Fitting a nanobody to a MarR family repressor

The starting design is a 120-residue nanobody that sits across a largely helical surface of its target, the MarR family 2-MHQ and catechol resistance regulon transcriptional repressor.

Target sequence: MRSEETQAETTGGEKITAAKLWLVLARASASVGTFIERSMGLKGFCLTDFMILEALLHKGPMTISAIGEKVLLASASMTSAIDRLEERKLVHRSLSAEDRRVRLVDLTCDGRRFIEDLFAQHVDDLENISTGISQEERKVLYVALKKIGFAAQAATPPLPGHGGKVT

Starting nanobody: DVQLVESGGGLVQAGGSLRLSCAASGFTYGPFAEYWGRQAPGKGREWVSDIIVDTNTTYYASSVKGRFTISRDNAKNTLYLQMNNLKPEDTALYYCVKELGLYPGGLDVWGQGTQVTVSS

Structure prediction before any mutation:
């Protein structure tokens, strides 16, 4: 009796291990991510562009580095993204009133109107791919994802903090 | 800027009740969810309850379902957590969070928290 002959039947019940669940979650996230990127691409934008505009909408004018922290992007990528948005007249650079050596990025009037409309369209796009998921299924999924997200956060060791300094 | 201030914590005996409030000031555009979390001393953060602002749909962690009720007063821009049948295990710093952005990032706004202590 060898491994290929063991436990071939699955009588008794469904068994979904944590590893299997993680795989399905990762694949679903990747597929939805591709949909989002393609949908933004058809509108002439990438997801990074959307996140920058959203950050400015909620937080107001910020330096490029501050925006990068909000959208979790390296500053080199941020500069080219801001240049692209400025070329489209959706954002502009100005000097800080508090320190004229500091450059702030802010939405233009057109940029604010644009992100408000884009936000609503994007929410609709996400609903359209989600019509096959019942409200009961959404409720179960929402709770399960909150649980695993918080459990992972609680189990993650603290970063080796800067309180430890280089030395 | 949006600011969140929690209140209503305190010392209560097991079996008792408390009502927490989280008052928000400022305007938010496109809020998606507001939630309560808690953190017991020396432990990681734990999710407690969410409310979806548009629909008032509520969700609860299994450890509090049936005992806690989340609600929102839109006119006062205030989030509530009614906590009944409190247990010593509910002792924690309770904080509210407002999720502003559609995607993960640093756009969430956090309150400072209000302490709840449940004695046996």
């Amino acid at each position: 009796m060898r491994s290929e002959e063991t436990q071939a039947e699955t009588t008794g019940g469904e068994k979904i291990t944590a590893a299997k669940l993680w795989l399905v979650l990762a694949r679903a996230s990747a597929s939805v991510g591709t949909f989002i990127e393609r949908s933004m691409g058809l509108k002439g934008f990438c997801l990074t562009d959307f996140m920058i505009l959203e950050a400015l909408l909620h937080k107001g004018p910020m330096t490029i580095s501050a925006i990068g922290e909000k959208v979790l992007l390296a500053s080199a990528s941020m500069t080219s993204a801001i240049d692209r948005l400025e070329e489209r007249k959706l954002v502009h650079r100005s000097l800080s009133a508090e320190d004229r050596r500091v450059r702030l990025v802010d939405l233009t009037c057109d940029g604010r109107r644009f992100i408000e409309d884009l936000f609503a369209q994007h929410v609709d796009d996400l609903e359209n791919i989600s019509t096959g998921i019942s409200q009961e299924e959404r409720k179960v999924l929402y709770v399960a994802l909150k649980k695993i997200g918080f459990a992972a956060q609680a189990a993650t060791p603290p970063l080796p903090g800067h309180g430890g300094k280089v030395t | 800027d949006v600011q969140l201030v929690e209140s209503g914590g305190g010392l209560v005996q097991a079996g008792g009740s408390l009502r927490l409030s989280c008052a928000a000031s400022g305007f938010t555009y496109g809020p998606f969810a507001e939630y309560w979390g808690r953190q017991a001393p020396g432990k990681g953060r734990e999710w407690v309850s969410d409310i979806i602002v548009d629909t008032n749909t509520t969700y609860y962690a299994s450890s509090v379902k049936g005992r806690f009720t989340i609600s929102r007063d839109n006119a006062k821009n205030t989030l509530y957590l009614q906590m009944n049948n409190l247990k010593p295990e509910d002792t924690a710093l309770y904080y509210c969070v407002k999720e502003l952005g559609l995607y993960p990032g640093g756009l969430d706004v956090w309150g400072q928290g209000t302490q709840v202590t449940v004695s046996s």

Residues are numbered sequentially along each chain, not by an antibody scheme. The nanobody's third binding loop, CDR3, sets Tyr103 among target Ile36, Leu47, Phe50, Met51 and His122, while its backbone hydrogen-bonds to target Glu54, His58 and Lys70. CDR2 and nearby residues cover the target helix running from Lys139 to Phe150, and CDR1 reaches target Leu57 and Phe119. All structures and effects here are computed predictions, not measurements.

Each step alters the working design, the best so far, and its changes are kept only if they improve on it.

The first step changes Gly30 to Val and Asp50 to Trp, and predicted affinity decreases. Asp50 has a hydrogen bond to target Tyr142 and a salt bridge with target Lys146. Tryptophan trades these for packing against target Lys146 and Phe150, probably a poor exchange, while Val30 finds no lasting contact.

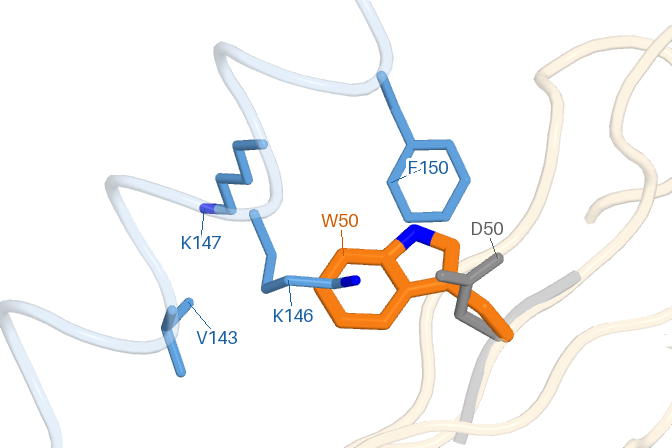
Asp50 to Trp, with the old binder laid onto the new pose, shows the old side chain in gray, the new in orange, and target Val143, Lys146, Lys147 and Phe150 in blue. In every panel, a dashed line is a polar contact in that particular model; the text follows the consensus of the predictions, so the two can differ.

Changing Asp50 to Val, Leu100 to His and Leu107 to Arg is expected to hurt badly. The variant cannot be placed reliably, so its contacts are unknown. Valine cannot form a salt bridge, and arginine may be repelled by target Lys59 and Lys70, where Leu107 rests.

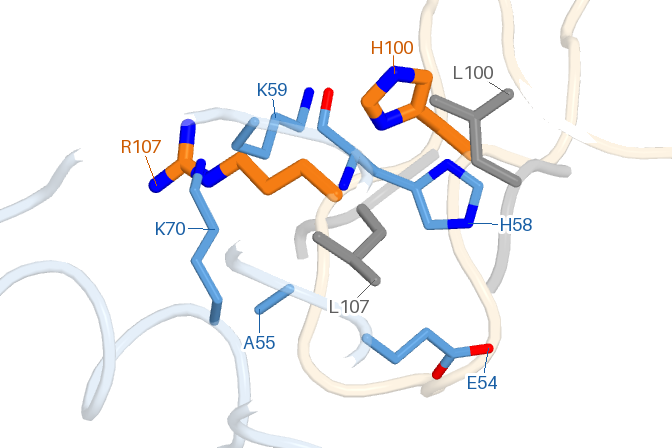
Leu107 to Arg and Leu100 to His, laid onto the earlier pose, near target Glu54, His58, Lys59 and Lys70.

With Phe32 to Leu, Tyr59 to Asp and Leu107 to His, predicted affinity decreases. Leu32 lets go of target Phe119, Asp59 keeps target Val143 but loses Lys139 and Tyr142, and His107 loses target Glu54 and Lys59. The binder's Asp50 salt bridge also disappears, so the cost may be spread widely.

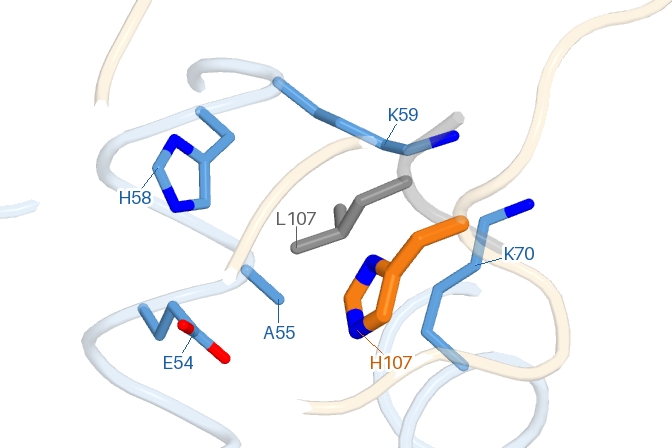
Leu107 to His beside target Glu54, Ala55, Lys59 and Lys70.

Next come Tyr29 to Phe, Gly30 to Met and Leu102 to Lys, which are expected to hurt. Lys102 keeps the backbone bond to target Glu54 and still meets Phe119, but leaves target Phe50 and His122. A charged chain plausibly suits these aromatic neighbors less than leucine does. Phe29 also loses a backbone bond to target His58, and Met30 holds on to nothing.

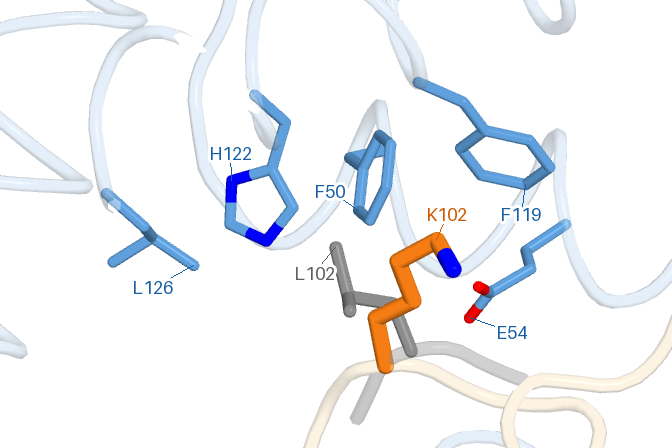
Leu102 to Lys among target Phe50, Glu54, Phe119 and His122.

Tyr29 to Phe, Ala33 to Pro and Glu99 to Asp leave predicted affinity about the same, and are not kept. Phe29 gives up tyrosine's contacts with target Leu57, His58 and Glu116, while the other two positions hardly engage the target before or after. This suggests that Tyr29 matters less than its contacts imply.

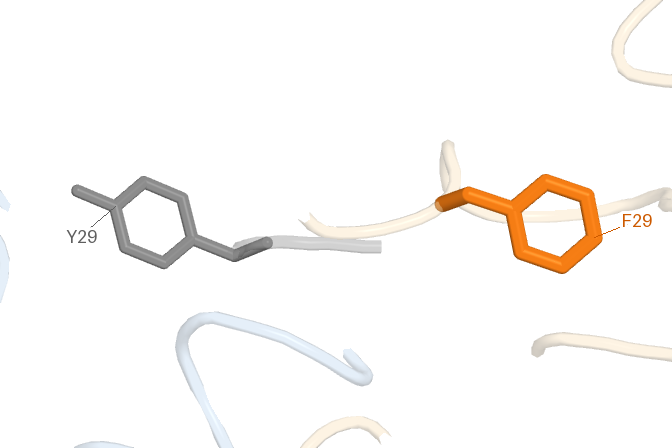
Tyr29 to Phe, with the old binder laid onto the new pose and no target residue close enough to draw.

Changing Pro31 to Ser and Asn56 to Gly is expected to make little difference, so the working design stays. Neither position has a stable target contact in either form. Binder Trp110 picks up target Val166, with no evident benefit.

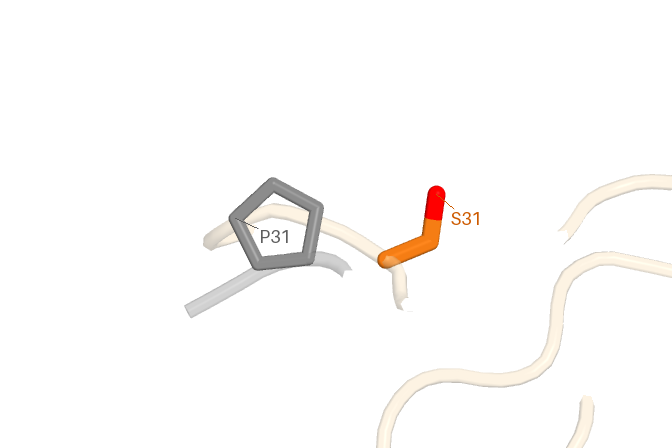
Pro31 to Ser, with no target residue near enough to show.

When Tyr59 goes to Trp and Gly101 to Asn, predicted affinity decreases. The larger ring covers less of the helix, retaining target Val143 but not Lys139 or Tyr142. Asn101 presses against target Glu54, which glycine only grazes, and binder Tyr103 loses target Met51. Either change could be responsible.

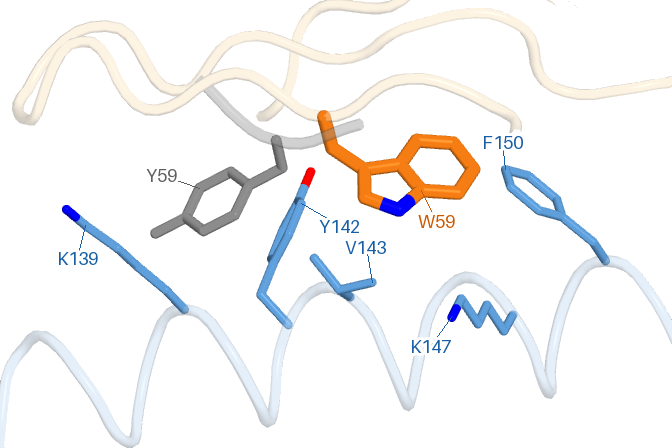
Tyr59 to Trp near target Lys139, Tyr142 and Val143.

Phe32 to Asp, Gly105 to Arg and Leu107 to Thr are together expected to hurt. No dependable bound arrangement emerges to explain why. One possibility is that polar replacements for Phe32 and Leu107 sacrifice useful hydrophobic packing around target Phe119 and Ala55.

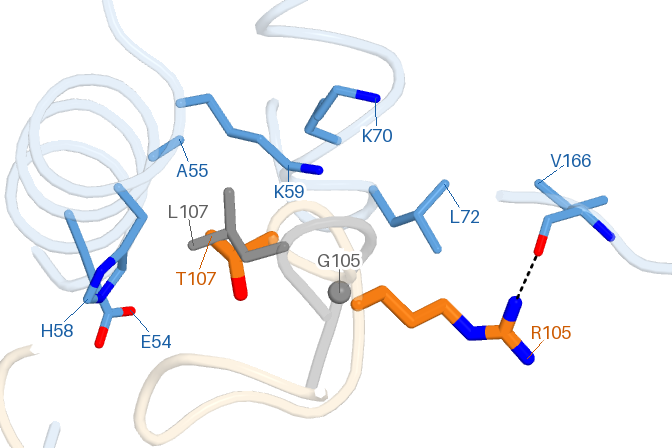
Leu107 to Thr and Gly105 to Arg with target Ala55, Lys59, Lys70 and Leu72.

With Gly30 to Arg and Pro104 to Ala, predicted affinity increases, and both changes enter the working design. Proline only brushes target Met51, whereas alanine nestles against target Met51 and Val71. The backbones of binder Ala104 and Tyr103 both gain hydrogen bonds to target Glu54. Proline has no amide hydrogen to donate, so removing it is a natural explanation, though the pair is not separated here. Arg30 merely skims target His58, and the gain comes despite binder Leu102 losing target Phe50 and His122.

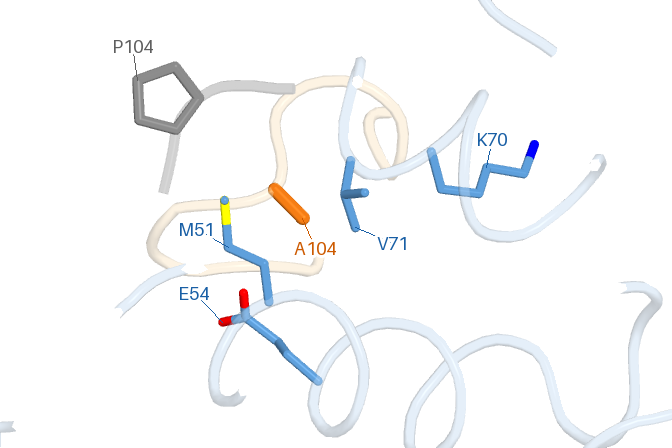
Pro104 to Ala, with the old binder laid onto the new pose, beside target Met51, Glu54, Lys70 and Val71.

Changing Gly101 to Tyr and Gly106 to Ile is expected to hurt severely. Tyr101 reaches target Phe119, but Ile106 loses glycine's backbone-to-backbone bond with target Lys70. The nanobody shifts, pulling its Arg45 off target Phe150 and its Trp47 off target Val143 and Lys146. The glycines may allow a loop shape that bulky residues cannot adopt.

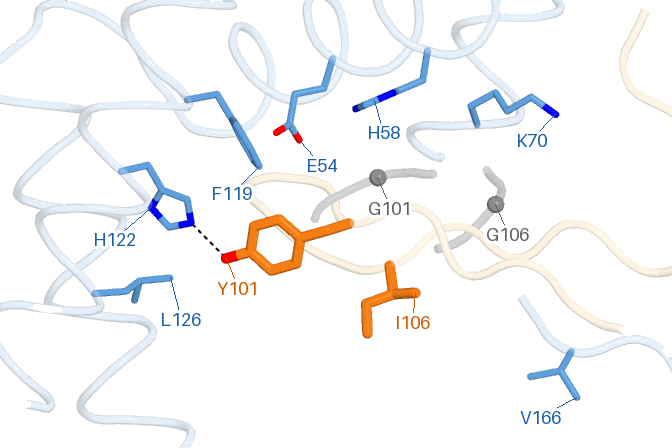
Gly101 to Tyr and Gly106 to Ile with target Glu54, His58, Lys70 and Phe119.

Ile52 to Leu and Leu107 to Val are expected to help, and both are carried forward. Leu52 lies against target Tyr142, as isoleucine does. Val107 gives up target Glu54 but keeps Ala55, Lys59 and Lys70, adding contact with target His58 and a backbone bond to Lys59. Its shorter side chain may let the loop settle closer, although binder Ala104 loses target Val71.

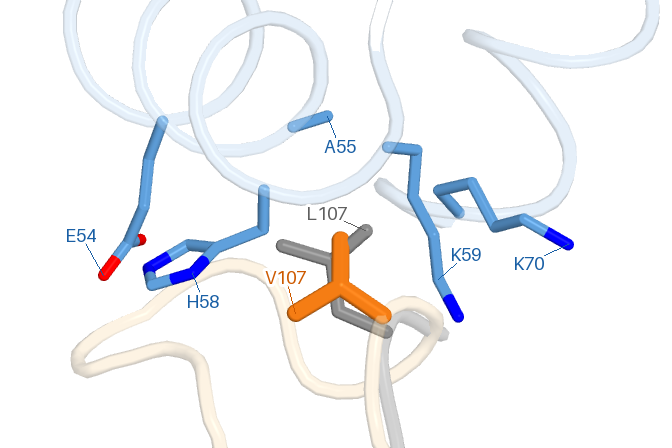
Leu107 to Val among target Ala55, His58, Lys59 and Lys70.

After Asp50 to Ile and Gly106 to Glu, predicted affinity decreases. Ile50 still touches target Tyr142 and Lys146, but without the hydrogen bond or salt bridge. Glu106 leans on target Lys70 and Leu72 and loses the backbone bond. At both sites, simple packing appears to be a weak substitute for polar bonding.

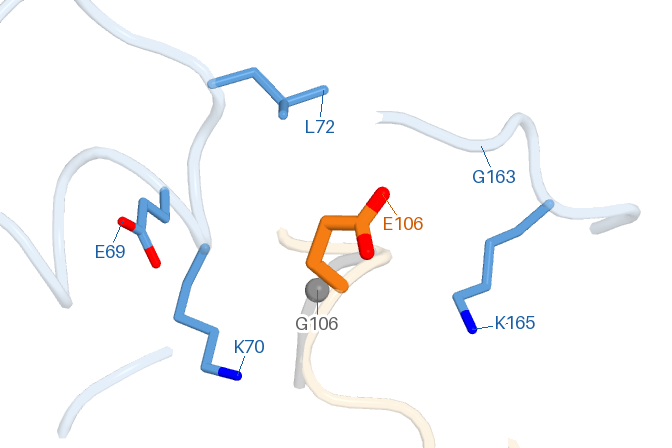
Gly106 to Glu near target Glu69, Lys70 and Leu72.

The next step changes Gly101 to Phe and Val107 to Ile, and predicted affinity decreases sharply. Phe101 gains target Phe119 and Leu126, while Ile107 loses target His58 and Lys59. Backbone bonds fail along the loop, from binder Leu100, Ala104 and Gly106 to target His58, Glu54 and Lys70, respectively. Making room for the added bulk probably unseats CDR3.

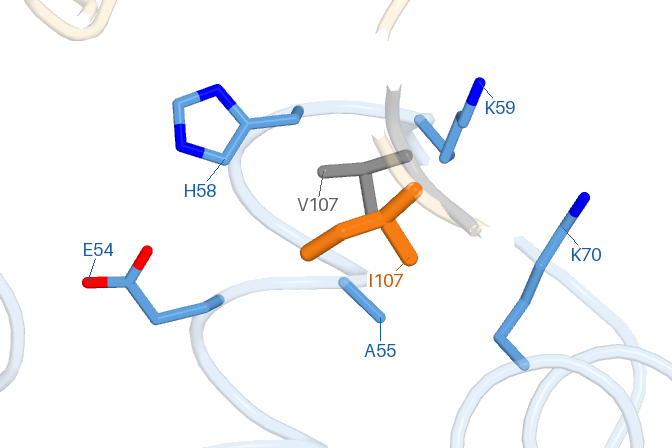
Val107 to Ile beside target Ala55, His58, Lys59 and Lys70.

Phe32 to Leu, Thr57 to Ser and Val107 to Leu leave predicted affinity essentially unchanged, and are not adopted. Leu32 still meets target Phe119, and position 57 stays off the target. Leu107 regains target Glu54 but drops the backbone bond to Lys59. Binder Tyr103 and Ala104 lose their bonds to target Glu54, and a salt bridge that the working design now makes from its Glu99 to target Lys146 also goes. The contacts do not explain why these losses cost so little.

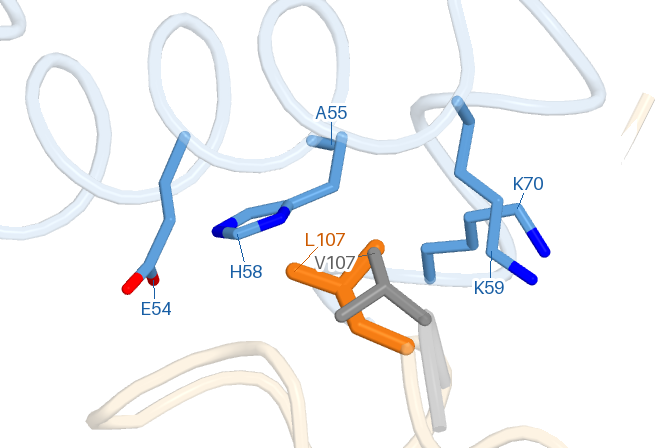
Val107 to Leu with target Glu54, Ala55, Lys59 and Lys70.

Changing Ala104 to Pro and Val107 to Leu is expected to hurt. Binder positions 103 and 104 both lose their packing against target Met51 and their backbone bonds to Glu54, while Leu107 behaves as in the previous step. Since leucine is tolerated there, proline is the likelier cause.

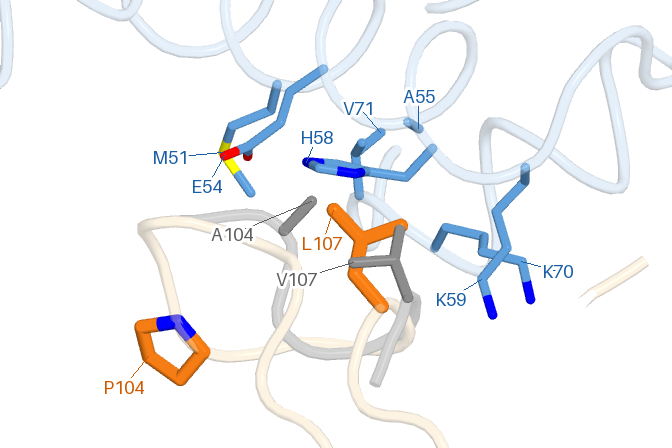
Val107 to Leu and Ala104 to Pro near target Met51, Glu54, Ala55 and Lys59.

With Ala33 to Met and Gly101 to Ser, predicted affinity decreases. Met33 gains packing against target Tyr142, and Ser101 hydrogen-bonds to target Glu54. However, the backbones of binder Leu102 and Tyr103 lose that same glutamate, and the binder's Glu99 salt bridge breaks. Even a small side chain at 101 may disturb the loop.

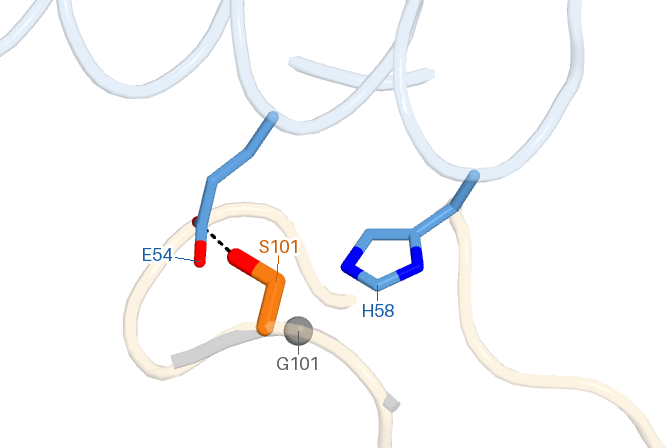
Gly101 to Ser beside target Glu54 and His58.

Asp50 to Val, Tyr103 to Phe and Asp108 to Leu are expected to hurt greatly. The prediction yields no trustworthy pose. Phe103 lacks the hydroxyl that presumably bonds to target His122, Val50 cannot pair with target Lys146, and Leu108 removes a negative charge near target Lys59. Any of these could contribute.

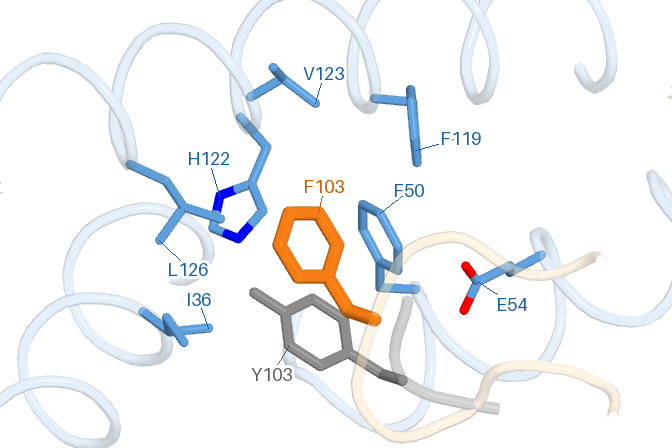
Tyr103 to Phe, laid onto the earlier pose, among target Ile36, Phe50, Glu54 and His122.

When Phe32 goes to Leu, Thr57 to Ser and Gly105 to Trp, predicted affinity increases, and all three are kept. Leu32 loosens its contact with target Phe119, Ser57 remains clear of the target, and Trp105 only grazes target Lys70, as glycine does, along with Leu72. Binder Ala104 gains packing against target Glu54 and Ala55, while the binder's Glu99 salt bridge is lost. Tryptophan may help seat its neighbor, but it is never tested alone, and the direct contacts do not explain the gain.

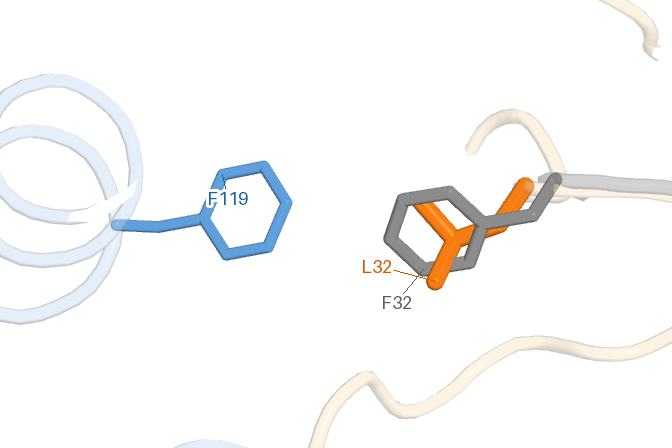
Phe32 to Leu beside target Phe119.

This working design is the best overall, with predicted affinity far above the start and a confidently modelled interface. It carries Gly30 to Arg, Phe32 to Leu, Ile52 to Leu, Thr57 to Ser, Pro104 to Ala, Gly105 to Trp and Leu107 to Val.

Final nanobody: DVQLVESGGGLVQAGGSLRLSCAASGFTYRPLAEYWGRQAPGKGREWVSDILVDTNSTYYASSVKGRFTISRDNAKNTLYLQMNNLKPEDTALYYCVKELGLYAWGVDVWGQGTQVTVSS

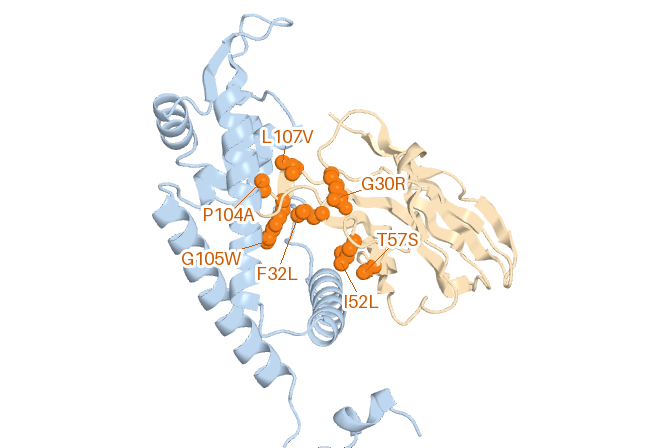
The whole final complex, with the target in pale blue, the binder in pale orange and side chains that differ from the start as orange spheres.

Because changes come in groups, the lessons for single positions are inferences. Above all, the predictions favor a CDR3 whose backbone can bond to target Glu54, His58, Lys59 and Lys70. In the binder, that means glycine at 101 and 106, a small residue with a free amide hydrogen such as alanine at 104, and a compact hydrophobic side chain such as valine at 107. Binder Leu102 and Tyr103 supply the packing against the target's aromatic and aliphatic patch, with tyrosine also bonding to target His122.

Along the target helix from Lys139 to Phe150, the predictions favor binder Asp50 for its polar bonds and Tyr59 for its broad contact, alongside binder Tyr35, Trp47 and Leu52. Binder positions 31, 56 and 57 appear tolerant. The changes to avoid in the binder are hydrophobic replacements for Asp50, proline at 104, polar or charged residues at 107, and side chains at 101 or 106, where new contacts tend to come at the expense of existing ones.